A binder for this site on a DUF4164 family protein from an unclassified Variovorax faces a mixed helical surface. Hydrophobic side chains lie among many acidic and basic ones, so an antibody must cover the nonpolar patches without stranding the charges beside them. Every structure and outcome here comes from prediction, and none from measurement.

Target sequence: MTQTSTAGSEDATPLEEALAKNVDATEEVRRTADELAIVRAVLDKVPDGAPPEDIELAAERAEELEGGLSSAAEKLDEVNDTLAEELKARGTTNG

Starting antibody Fv: VH: QVHLQQSGAELMKPGASVKISCKATGYTLSYTIIEWVKQRPGHGLEWLGEIIPAVDKTHYNEKFKGKATFTTDTSSNTAYMQLSSLTSEDSAVYYCSRTHFNGRVYYWGQGTSVTVSS VL: DIVMTQATPSIPVTPGESVSISCRSNKSLKGLFGPIFLYWFLQRPGQSPRLLIFRVSDRASGVPDRFSGSGSGTAFTLRISRVEAADVGIYFCLQSTLGSSTFGAGTKLELK

Numbering is sequential along each chain. Each mutant is made from and compared with the parent sequence, the best design so far.

Heavy-chain R104N and light-chain F37H replace an arginine that grazes target L57 and a phenylalanine lying against target R61. Predicted affinity is lower, and the parent sequence stays. The mutant has no reliable pose, so contacts cannot explain the loss.

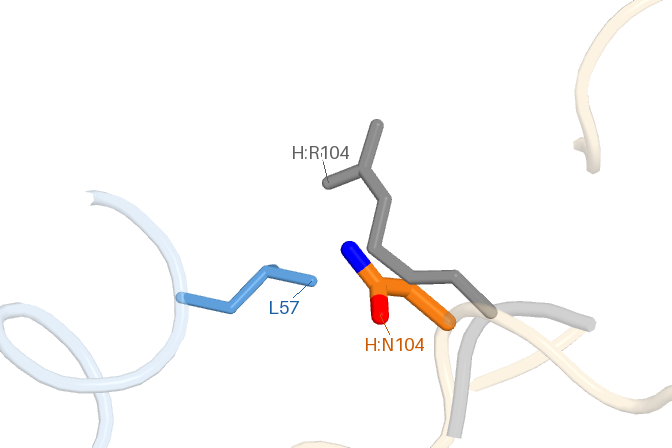
Heavy-chain R104N beside target L57, with the old side chain gray, the new one orange and the target blue. Dashes in these pictures mark polar contacts in a single prediction; some don't hold up in repeat predictions, and the text doesn't count them.

Heavy-chain V55I enlarges a valine touching target A37 and I38, while light-chain S100P alters a serine with no steady contact. Predicted affinity is about the same, and neither is kept. The isoleucine adds target D34, but light-chain L98 loses target D34 and I38, so gains and losses may cancel.

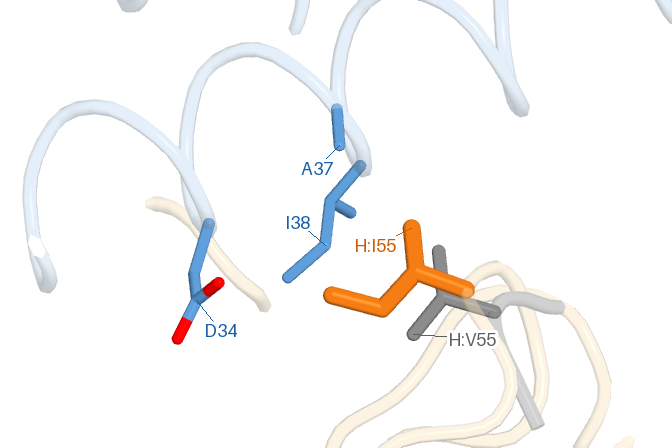
Heavy-chain V55I with target D34, A37 and I38.

Heavy-chain H100N and N102W change two residues resting on target L57, the histidine also hydrogen-bonding to target D54. Predicted affinity is essentially unchanged, as is the parent sequence. Asparagine preserves the bond, and tryptophan spreads across target V39, V42, L57, A58 and R61, without evident benefit.

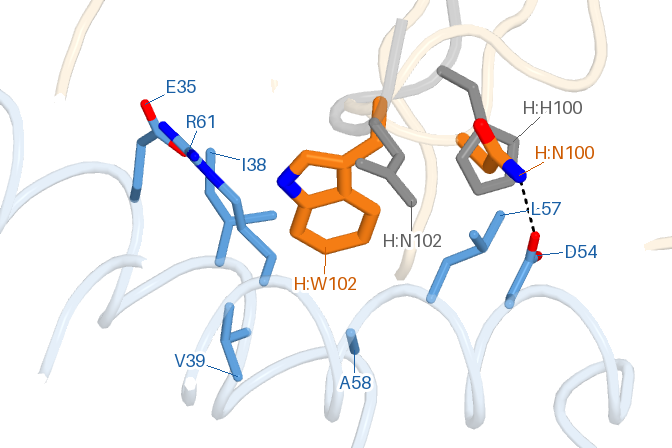
Heavy-chain H100N and N102W with target V39, D54, L57, A58 and R61.

Heavy-chain S30V and light-chain G31R replace residues that make no steady target contact. Predicted affinity is much higher, and both enter the parent sequence. The valine meets target K45. The arginine forms salt bridges with target E28 and E35, which probably outweigh its proximity to target R31 and R61. This mutant cannot apportion the gain.

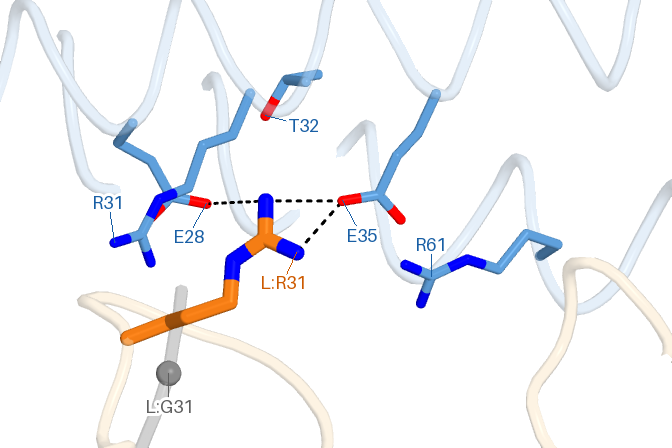
Light-chain G31R among target E28, R31, E35 and R61.

Heavy-chain V55I, at a contact with target I38, is now paired with light-chain R31G, at the bridges to target E28 and E35. Predicted affinity is much lower, and both are dropped. The pose shifts, the isoleucine touches target D34 and A37, and glycine holds nothing. Since the earlier mutant carrying heavy-chain V55I was neutral, the missing arginine is the likelier cause.

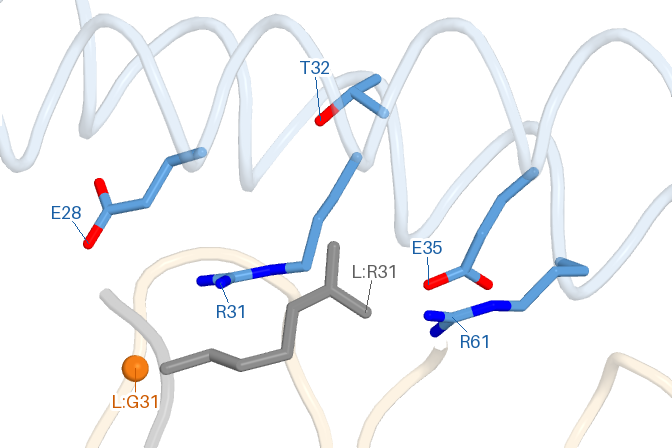
Light-chain R31G with target E28, R31, E35 and R61.

Light-chain R31P replaces the same bridging arginine, and light-chain F33W enlarges a ring lying on target E64, G67 and G68. The mutant has much lower predicted affinity and is set aside. Tryptophan keeps the ring's partners while proline has none, again implicating the lost salt bridges.

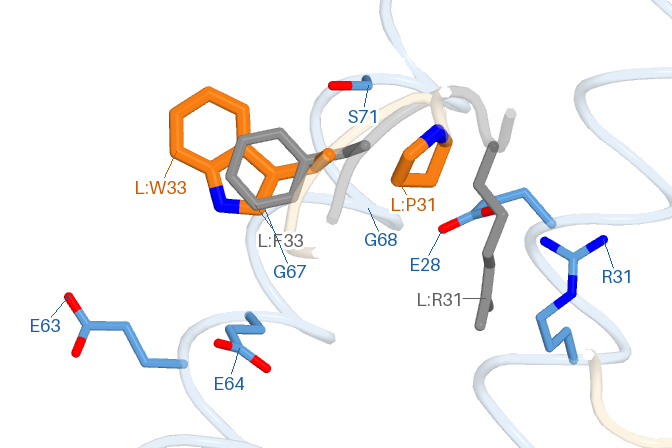
Light-chain R31P and F33W with target E28, R31, E64, G67 and G68.

Heavy-chain N102D and light-chain F37R put charges at two positions that touch target R61. Predicted affinity is much lower, so the parent sequence stands. No dependable pose emerges. Repulsion between the new arginine and target R61 is possible but unconfirmed.

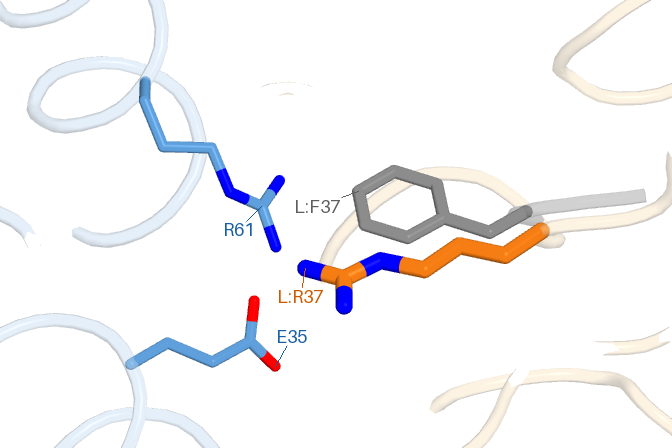
Light-chain F37R, overlaid on the parent pose, with target E35 and R61.

Heavy-chain Y27Q changes a tyrosine hydrogen-bonded to target D54, and light-chain P35M a proline against target E64. With predicted affinity much lower, neither carries forward. The complex is too uncertain to show why, though losing proline may loosen the loop.

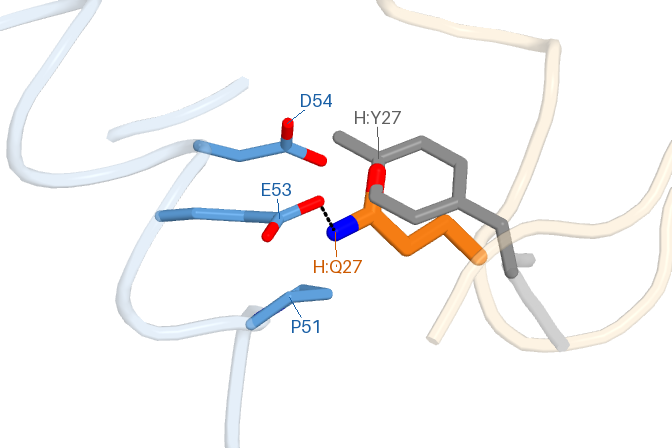
Heavy-chain Y27Q near target P51, E53 and D54.

Heavy-chain I52Y and light-chain L98R replace two contacts with target I38, the leucine also touching target D34. Predicted affinity is lower, and the pair is discarded. Tyrosine retains target I38, whereas arginine leaves it and bridges to target D34. That bridge may not repay the reduced cover of target I38 and the loss of the bridge from light-chain R31 to target E35.

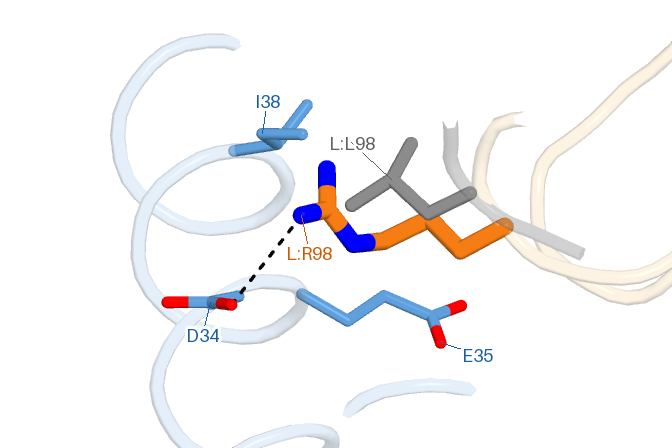
Light-chain L98R with target D34, E35 and I38.

Heavy-chain I52N alters the isoleucine on target I38, and heavy-chain F101Y adds a hydroxyl to a ring seated among target I38, V39, V42, A58 and R61. Predicted affinity is much lower, leaving the parent sequence in place. There is no trustworthy pose, but both changes bring polar groups to a largely nonpolar patch, where burial could be costly.

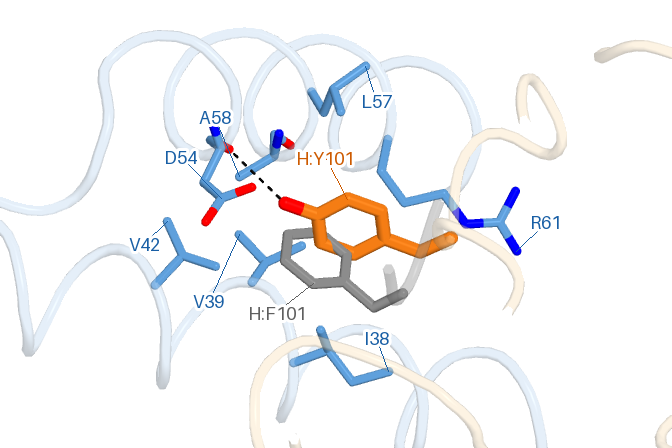
Heavy-chain F101Y among target I38, V39, V42, A58 and R61.

Heavy-chain Y31N and F101S replace the tyrosine on target V42 and that same seated phenylalanine. Predicted affinity is much lower, and neither is retained. In a different pose, asparagine touches target V42 and hydrogen-bonds to target D54, while serine reaches only target R61. Vacating the hydrophobic patch is a plausible cause.

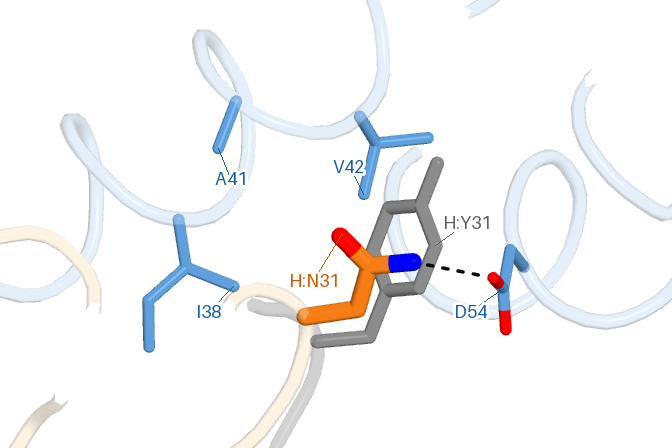
Heavy-chain Y31N, with the parent overlaid on the mutant pose, near target I38, A41, V42 and D54.

Light-chain F33I changes the ring on target E64, G67 and G68, and light-chain P35E the proline on target E64. Much lower predicted affinity rules the pair out. Isoleucine keeps only the glycines. Glutamate bridges to target R61 but sits near target E64, so repulsion and reduced packing may both contribute.

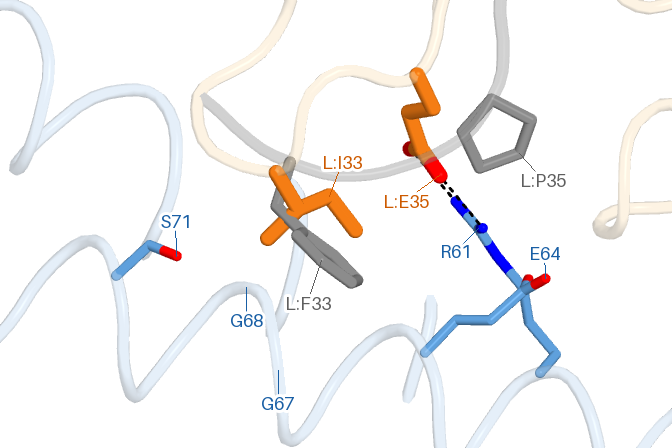
Light-chain F33I and P35E with target R61, E64, G67 and G68.

Heavy-chain Y31L and H100S replace rings touching target V42 and L57, respectively. Predicted affinity is higher, and this mutant becomes the parent sequence. Leucine settles against target V46, D54 and I55, serine keeps target L57, and heavy-chain R98 gains a salt bridge to target D54. The smaller side chains may together allow a closer fit.

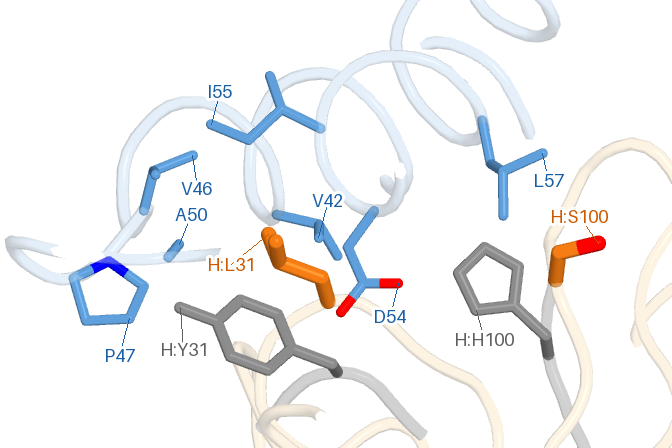
Heavy-chain Y31L and H100S with target V42, V46, D54, I55 and L57.

Heavy-chain K57L and light-chain F37Y change residues resting on target I38 and R61, respectively. Predicted affinity comes out lower, so both are left behind. Those contacts persist, and tyrosine adds hydrogen bonds to target R61 and E64. Losses elsewhere may outweigh them, including a backbone hydrogen bond between light-chain F33 and target E28.

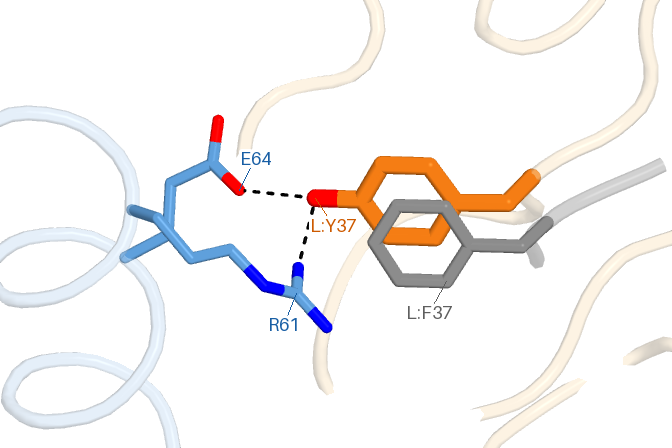
Light-chain F37Y with target R61 and E64.

Heavy-chain Y27F removes the hydroxyl from a ring now touching target P51, and light-chain G34L adds a side chain where there is no steady contact. Predicted affinity is higher, and both join the parent sequence. Phenylalanine only brushes target D54, while leucine lies against target E64 and L65. Heavy-chain N102 also gains a backbone-to-backbone hydrogen bond with target L57. The added packing plausibly helps, though neither change is tested alone.

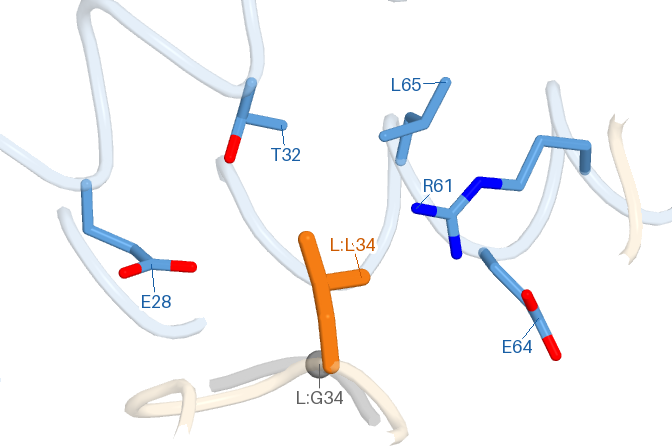
Light-chain G34L with target R61, E64 and L65.

Heavy-chain V30L lengthens a residue on target K45 and P47, and light-chain L32D puts a charge at a contact with target D24 and E28. Predicted affinity holds about level, and the parent sequence remains. The new leucine keeps only target P47. Aspartate bridges to target K75 but lies near target D24, effects that may offset each other.

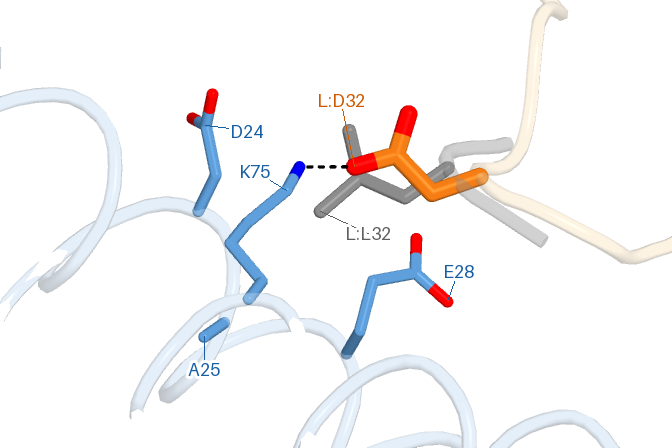
Light-chain L32D with target D24, E28 and K75.

Heavy-chain F101G removes the ring on target V39, V42, A58 and R61, and heavy-chain N102Y replaces an asparagine hydrogen-bonded to target L57 and E60. Predicted affinity is much lower, and neither is adopted. No pose is reliable. Because an earlier mutant tolerated tryptophan at heavy-chain 102, losing the phenylalanine seems the likelier cause.

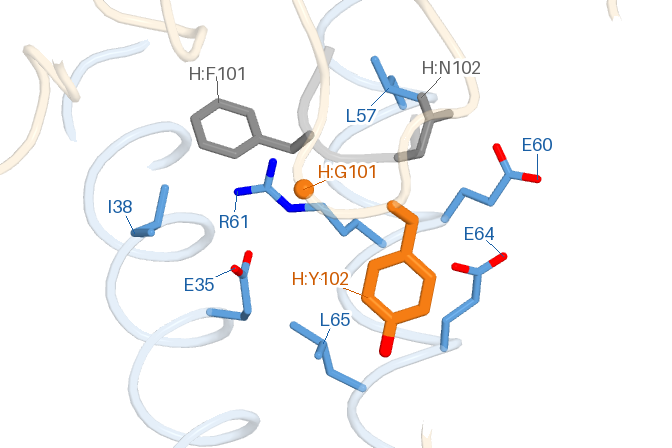
Heavy-chain F101G and N102Y with target I38, L57, E60 and R61.

The best design overall carries heavy-chain Y27F, S30V, Y31L and H100S with light-chain G31R and G34L. Its predicted affinity is much higher than the starting design's, and its interface is confidently modelled.

Final sequence: VH: QVHLQQSGAELMKPGASVKISCKATGFTLVLTIIEWVKQRPGHGLEWLGEIIPAVDKTHYNEKFKGKATFTTDTSSNTAYMQLSSLTSEDSAVYYCSRTSFNGRVYYWGQGTSVTVSS VL: DIVMTQATPSIPVTPGESVSISCRSNKSLKRLFLPIFLYWFLQRPGQSPRLLIFRVSDRASGVPDRFSGSGSGTAFTLRISRVEAADVGIYFCLQSTLGSSTFGAGTKLELK

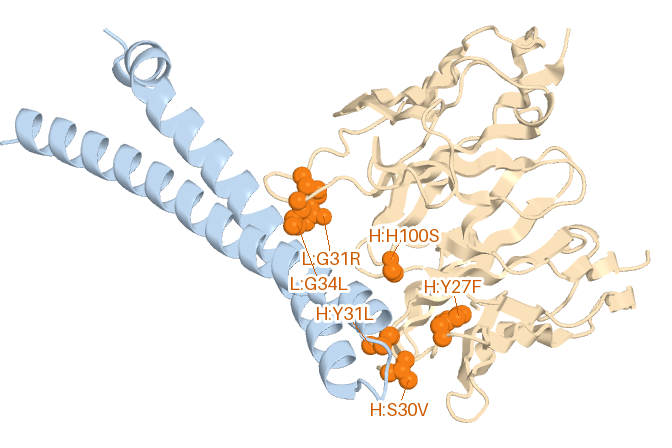
The final complex, with the target pale blue, the binder pale orange and side chains that differ from the start as orange spheres.

The predictions favor a hydrophobic center with matched charges around it. Heavy-chain F101 covers target V39, V42, A58 and R61, and every mutant replacing it has much lower predicted affinity, although each carries a second change. Aliphatic residues at heavy-chain 30 and 31 and light-chain 34 extend the packing to target P47, V46, I55 and L65. A small serine suffices at heavy-chain 100.

Around that center, the models favor arginine facing target carboxylates, most clearly light-chain R31 against target E28, with heavy-chain R98 and R104 pairing with target D54 and E60. They also favor keeping light-chain P35 and F37, and a nonpolar light-chain 98 beside target I38. They argue against removing light-chain R31, placing small or polar residues in the hydrophobic center, or adding a salt bridge or hydrogen bond at the expense of existing packing.